User: The target is an invasion associated locus B family protein from Bradyrhizobium.

Target sequence: MKDITYGDWRKLCFKPGGSKTLCRTSITGTFTTGQVAVRVDIVEREGDPTARLQVFSPVGMYLPKPAKLTIDQGEPHSVPYTWCLTNACIAGTVADPKMVKEMDSGRTLRLEFVDSNLLLLTTSLPLAQFASIHKGAPAQTLEQDIDE

Starting binder: SKEERIRELVRELRRARRMLEGLMEQIKKYRDYEVQFWFLVMFHIDFLMEFKEKLKELKRLAKDSEDEELKRAIDELSDVFLKIFDLIDKALQ

Modelled complex:
């Protein structure tokens, strides 16, 4: 994949009421045009040790071939597609503790997609910030406080 | 004129309310489908955050307004926004 610029990892949380908090730790890659090319999310619920991985890819993917996610020289993780929307395809899987641990200590996360012409598309994104952003306070938490 | 701009804003607020009602119906539809529910909620979190800040600004400005239709449109939009939070909270329990 050509000329993708990645922003910083960012954590956002959502506290809809008195129960559990949801948090999304994300990084977004954009093409030189400014269009979103890729996003990687780790989504977690308070009190649940199991996270979910979500990968946002361009449209035009060959859906029978799952996305592949590799951290440094580790074993690749298969990430099957769940939806394709008008402007994106979404792949997702359980982010088991081993995968999250690899992300916490890793340097580079590589994504591989197969497009509709059966061409292999590859992009890599940085993990240097992931551990601190993931474990740290969110940049913002969405709450019900709309008064005042 | 000022009155014309207020009427346009009221129409925009009512369209925004219908968009939020649409989101609420999608959340109800997918609440028992864990993967789709997580995607739906977290896909919209950026939008909901921006929407919340705009709504707070509108409510502050509406305190000084004498236009009752505008105040009512803002209150109705606020109610739907809060119902979305309640729906998500119950689904997470």
């Amino acid at each position: 994949m050509k000329d993708i610029t990645y922003g910083d990892w960012r954590k956002l949380c959502f506290k809809p009421g008195g129960s559990k908090t949801l948090c999304r730790t994300s990084i977004t890659g954009t093409f030189t045009t400014g269009q979103v090319a890729v996003r990687v999310d780790i989504v977690e619920r308070e009190g649940d040790p199991t996270a979910r991985l979500q990968v946002f890819s361009p449209v035009g993917m060959y859906l029978p071939k799952p996305a592949k996610l590799t951290i440094d020289q580790g074993e690749p993780h298969s990430v099957p597609y769940t939806w394709c929307l008008t402007n994106a395809c979404i792949a997702g899987t359980v982010a088991d503790p081993k995968m999250v641990k690899e992300m916490d200590s890793g340097r580079t996360l590589r994504l591989e997609f197969v497009d509709s012409n059966l061409l292999l598309l590859t992009t890599s994104l940085p993990l240097a910030q992931f551990a601190s952003i993931h474990k740290g306070a969110p940049a913002q938490t969405l709450e019900q406080d709309i008064d005042e | 004129s000022k009155e014309e701009r207020i009427r346009e804003l009221v129409r925009e607020l009512r369209r925004a309310r219908r968009m939020l009602e649409g989101l609420m119906e999608q959340i109800k539809k997918y609440r028992d489908y864990e993967v789709q529910f997580w995607f739906l909620v977290m896909f919209h979190i950026d939008f909901l955050m921006e929407f919340k800040e705009k709504l707070k600004e509108l409510k502050r400005l509406a305190k000084d307004s004498e236009d009752e239709e505008l105040k009512r449109a803002i209150d109705e939009l606020s109610d739907v926004f809060l119902k979305i939070f309640d729906l998500i909270d119950k689904a997470l329990q």

All structures and binding outcomes here are computed, not measured.

One variant combines F43L, D46E and L48I in helix 2 with L82Y in helix 3. Binder Phe43 touches target Phe56, Asp46 pairs with target Arg24, Leu48 meets target Leu142, and Leu82 meets target Gln144 and Ile146. Is it predicted to bind more poorly than the parent sequence?

Expert: Yes, far more poorly, so the parent stays. No reliable pose emerges, and no single swap can be blamed.

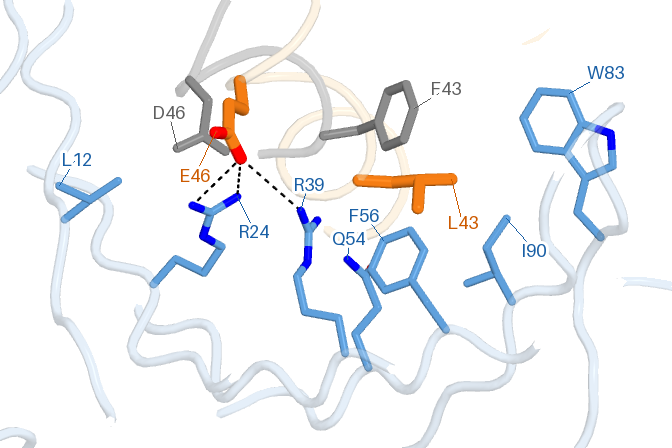
Binder swaps D46E and F43L near target Arg24 and Phe56, with old side chains gray, new ones orange and target residues blue. The close-ups each come from a single predicted structure, whose polar contacts are dashed; a bond that most other predictions lack is treated as absent in the text.

User: In helix 2, Trp38 lies against target Leu22, Val43, Glu44, Arg45 and Arg52. What does W38Y do to predicted binding?

Expert: It strengthens it greatly, making this the parent sequence. Tyr38 keeps target Leu22, Val43 and Arg52 and hydrogen-bonds to Arg45, while binder Glu34 gains a salt bridge to target Arg52. A smaller ring with a hydroxyl probably suits this partly greasy, partly charged patch.

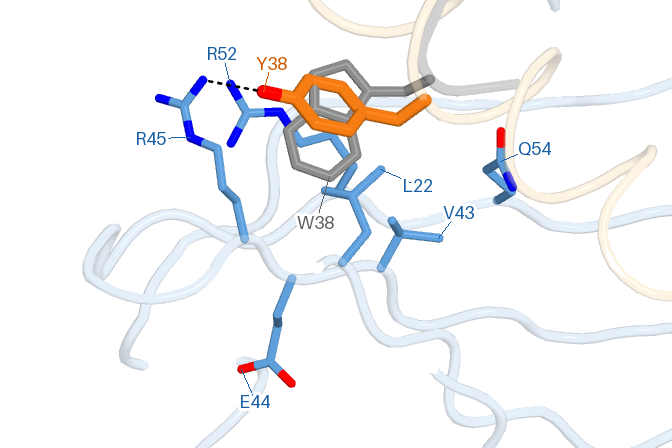
W38Y among target Leu22, Val43, Arg45 and Arg52.

User: Val35 in helix 2 touches target Gly92 and Thr93, and loop residue Lys63 grazes target Glu148. Tighter or looser in the model after V35I and K63N?

Expert: Neither, really, so the parent stays. Ile35 adds target Arg52 and Val94, while Asn63 has no lasting contact. The extra packing brings no evident net gain.

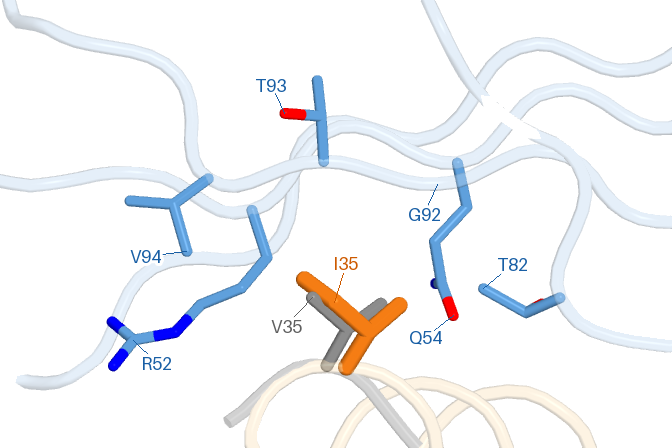
V35I beside target Arg52, Gly92, Thr93 and Val94.

User: In helix 2, Glu34 pairs with target Arg52, Tyr38 bonds to target Arg45, Met42 nestles among target Phe14, Leu22, Cys23, Arg24 and Val43, and Lys56 touches target Ile146. Is predicted binding impaired by E34S, Y38A, M42R and K56V?

Expert: Yes, severely; the variant has no dependable pose and is dropped. Losing a ring and placing a positive charge beside target Arg24 are plausible causes, though neither is isolated.

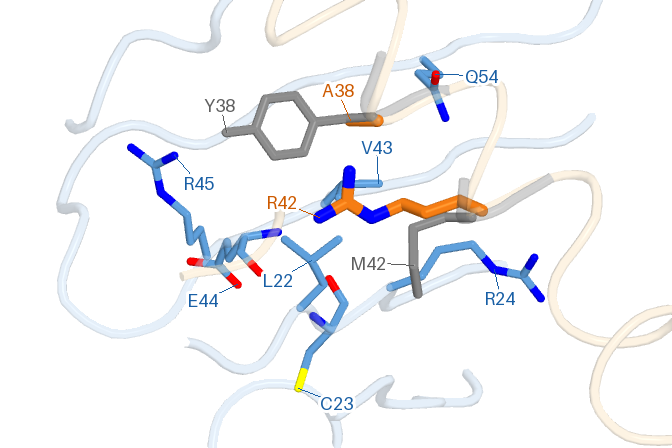
M42R and Y38A, overlaid on the earlier pose, near target Leu22, Arg24 and Val43.

User: Phe85 in helix 3 covers target Phe14, Pro16 and Leu142 through Gln144. Does F85L, with E34Q at the salt bridge to target Arg52, disrupt modelled association?

Expert: Yes, association weakens, and the parent stays. Leu85 reaches only target Phe14 and Gln144, and Gln34 loses its hold. Reduced coverage, the missing charge or both could be responsible.

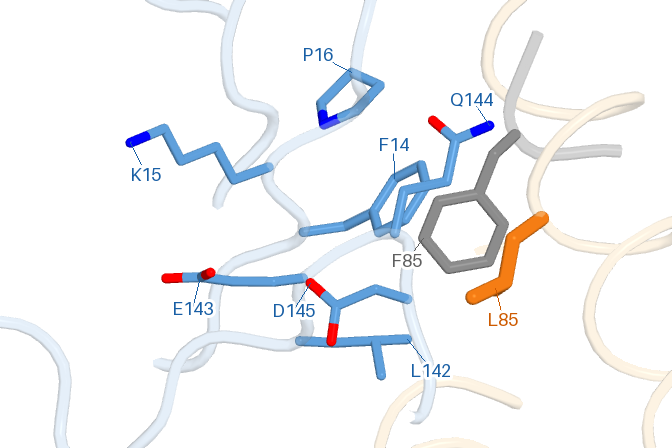
F85L near target Phe14, Pro16 and Gln144.

User: Is L82Y alone, replacing the leucine against target Gln144 and Ile146, a poorer binder in the predictions?

Expert: No, an equivalent one, and it is not adopted. Tyr82 keeps target Gln144, but several binder residues let go of target Ile146, suggesting that contact is dispensable.

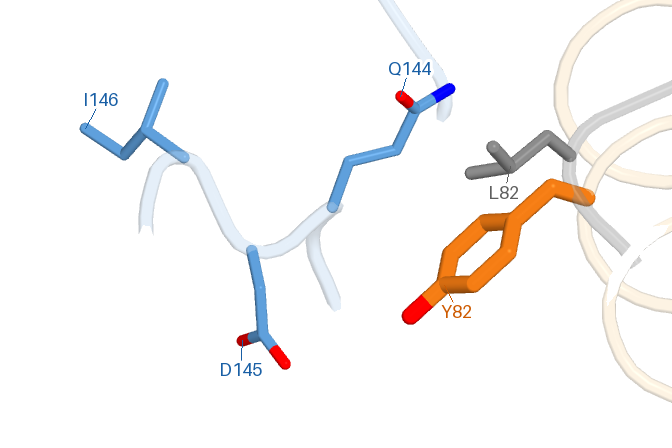
L82Y near target Gln144 and Ile146.

User: Now L82Y comes with Q26M, F39L and I88V. Gln26 in helix 1 has no stable contact, Phe39 in helix 2 touches target Gln54, Phe56, Trp83 and Ile90, and Ile88 in helix 3 meets target Phe14 and Pro16. What happens to predicted binding?

Expert: It strengthens, and all four swaps enter the parent sequence. Leu39 lies against target Val43, Arg52 and Gln54, and binder Phe43 gains target Leu85. Val88 keeps both partners, Tyr82 touches target Gln144, and Met26 stays clear. Smaller side chains may let the helices settle better, but the credit cannot be divided here.

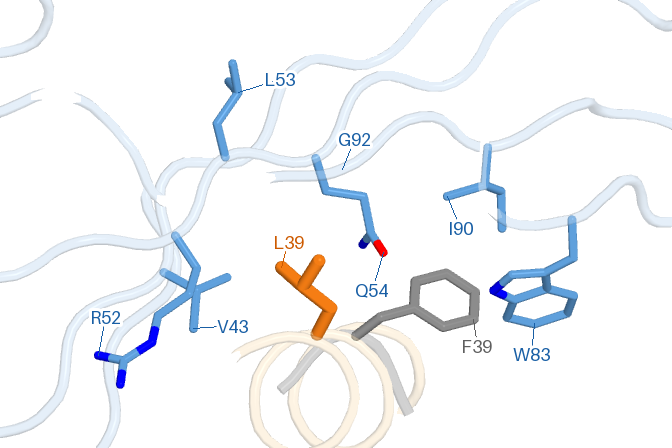
F39L among target Val43, Arg52, Gln54 and Trp83.

User: Tighter or looser predicted binding after L39R, at that leucine against target Val43, Arg52 and Gln54?

Expert: Looser, so Leu39 stays. Arg39 trades that packing for a hydrogen bond to target Thr82. A positive charge probably sits poorly near target Arg52.

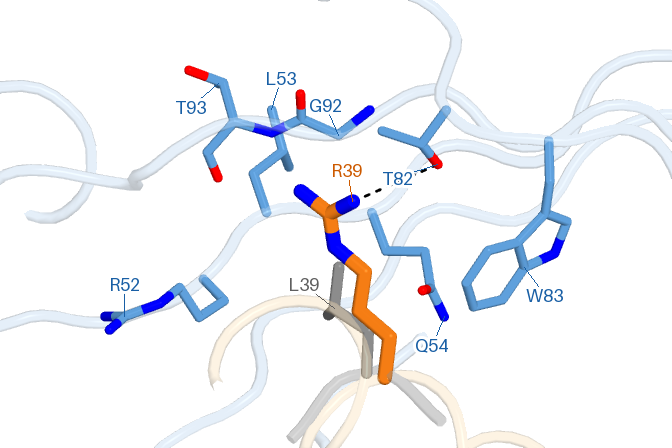
L39R near target Arg52, Gln54 and Thr82.

User: Neither Ser1 at the binder's tip nor Ala91 in helix 3 holds onto the target. Is modelled binding impaired by S1G and A91V?

Expert: Not at all; it's enhanced, giving a new parent sequence. Neither new residue makes steady contact. Elsewhere, binder Phe43 gains target Arg39 and binder Tyr38 loses its hydrogen bond to target Arg45, but the contacts do not explain the gain.

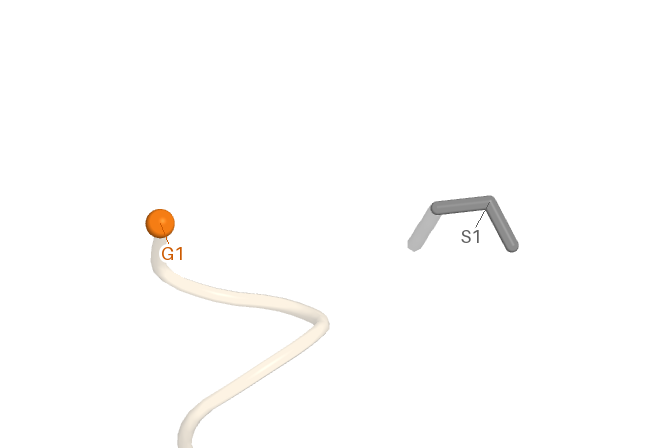
S1G, with the old binder overlaid on the new pose and no target residue close enough to draw.

User: Phe43 now sits against target Arg39, Phe56, Leu85 and Ile90. Does F43E disrupt predicted association?

Expert: Yes, badly, and Phe43 is retained. Glu43 instead touches target Leu22 and pairs with Arg45, which suggests the binder has shifted. A carboxylate likely cannot replace a ring on this mostly hydrophobic patch.

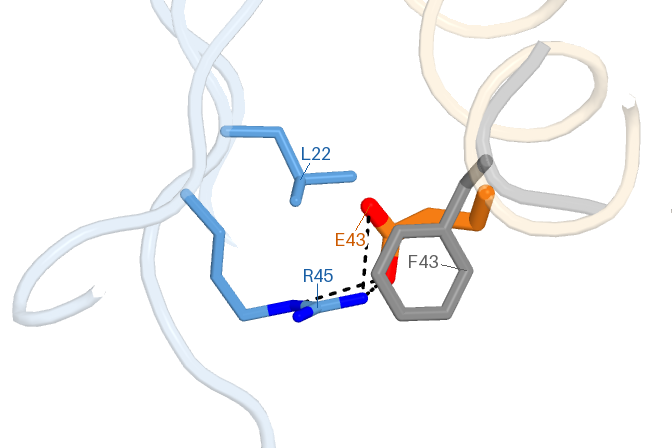
F43E near target Leu22 and Arg45, with the old binder overlaid on the new pose.

User: Another variant has Y38W, L39F, M49F and Y82N. Tyr38 touches target Leu22, Val43 and Arg45; Leu39, target Val43, Arg52 and Gln54; Met49 in helix 2, target Leu12 and Gln140 through Leu142; and Tyr82, target Gln144. Is it a poorer binder computationally?

Expert: Yes, much poorer, so the parent stays. Trp38 adds target Glu44, Phe39 returns to target Phe56, Trp83 and Ile90, Phe49 keeps the same partners, and Asn82 hydrogen-bonds to target Gln144. Binder Met42 loses target Phe14. Three bulkier side chains may crowd helix 2, though none is tested alone.

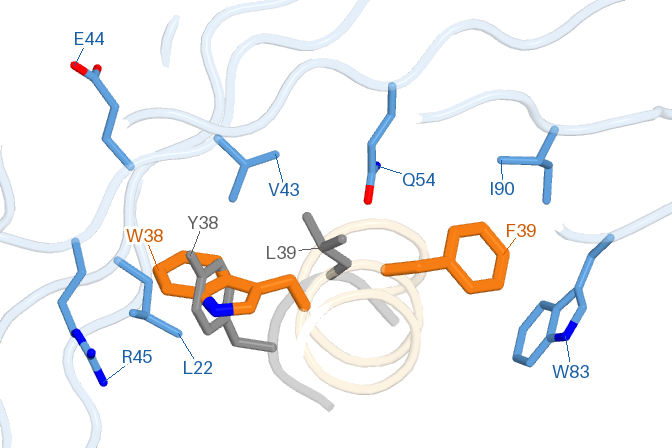
Y38W and L39F near target Leu22, Arg45, Trp83 and Ile90.

User: Val88 rests on target Phe14 and Pro16. What does V88I do to predicted binding?

Expert: It weakens it, so valine stays. Both Ile88 and binder Phe85 lose target Pro16. The extra carbon may nudge helix 3 away from that loop.

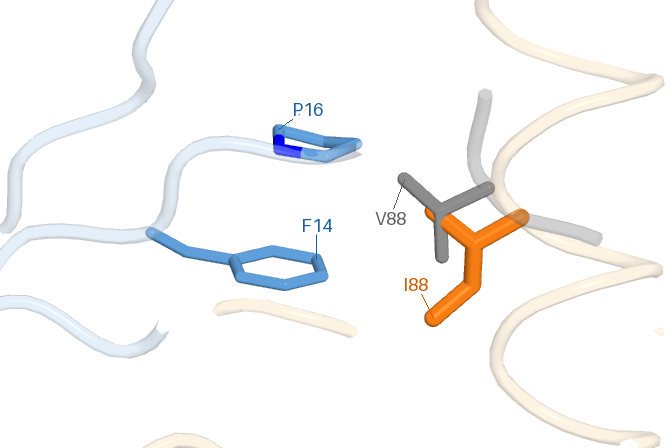
V88I beside target Phe14 and Pro16.

User: F43I changes the ring against target Arg39, Phe56, Leu85 and Ile90, and E53D shortens a helix 2 residue that brushes target Gln140. Tighter or looser in the model?

Expert: Far looser, and the variant is discarded. The pose changes, with Ile43 against target Leu22, Glu44 and Arg45, and Asp53 unengaged. Every variant lacking Phe43 fares badly, hinting that hydrophobicity alone is insufficient, although Asp53 may contribute.

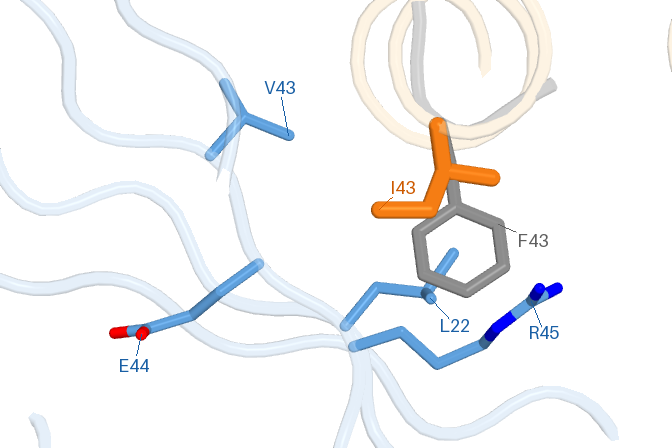
F43I near target Leu22, Glu44 and Arg45, with the old binder overlaid on the new pose.

User: Lys56 only skims target Asp145. Is predicted binding impaired by K56H?

Expert: Yes, greatly, so lysine stays. The binder adopts another pose, and His56 finds no steady partner. Lost attraction to the target's acidic tail might matter, but so faint a contact hardly explains the drop.

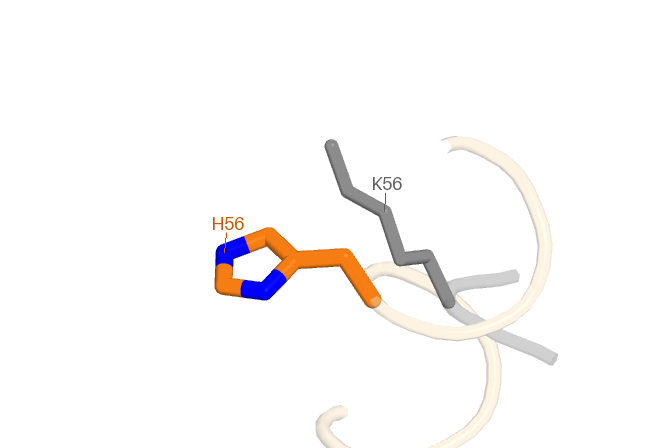
K56H, with the old binder overlaid on the new pose and no target residue within drawing range.

User: Asp89 in helix 3 touches target Pro16 and Gly17 and hydrogen-bonds to Gly18 and Ser19. Does D89A disrupt modelled association?

Expert: Yes, it weakens, and Asp89 stays. Ala89 keeps only target Pro16, probably because a methyl group cannot accept the loop's hydrogen bonds.

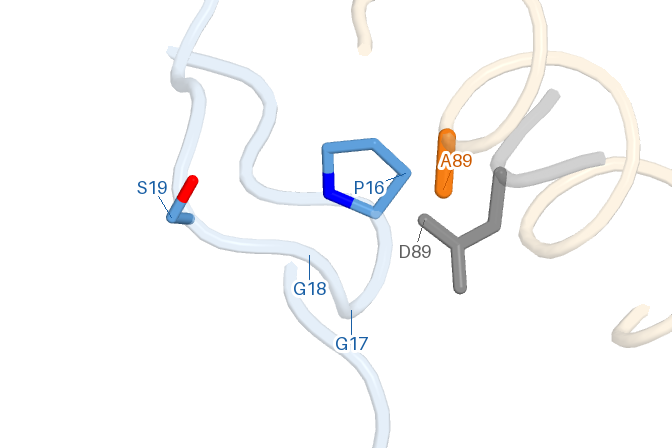
D89A beside the target loop from Pro16 to Ser19.

User: Which design comes out best, and what does this target want?

Expert: The best carries S1G, Q26M, W38Y, F39L, L82Y, I88V and A91V, and is predicted to bind far better than the start.

Its sequence: GKEERIRELVRELRRARRMLEGLMEMIKKYRDYEVQFYLLVMFHIDFLMEFKEKLKELKRLAKDSEDEELKRAIDELSDVFYKIFDLVDKVLQ

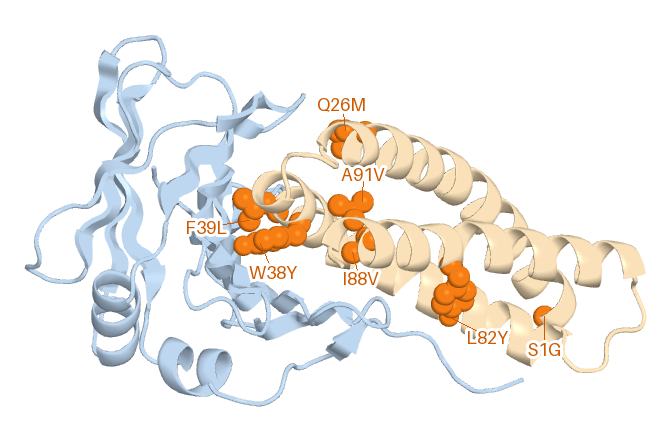
The whole final complex, target pale blue and binder pale orange, with side chains that differ from the start as orange spheres.

On binder helix 2, the predictions favor tyrosine at 38 by target Leu22 and Arg45, leucine at 39, and phenylalanine at 43 against target Phe56, Leu85 and Ile90. Binder Met42 and Met49 add packing, and binder Glu34, Asp46 and Lys52 pair with target Arg45, Arg24 and Asp145, though none of these five is tested alone.

On helix 3, they favor Phe85 and a compact Val88 over target Phe14 and Pro16, with Asp89 bonding to the adjoining loop. They disfavor arginine at binder position 39, glutamate at 43, histidine at 56, alanine at 89, and extra bulk at 38 or 88.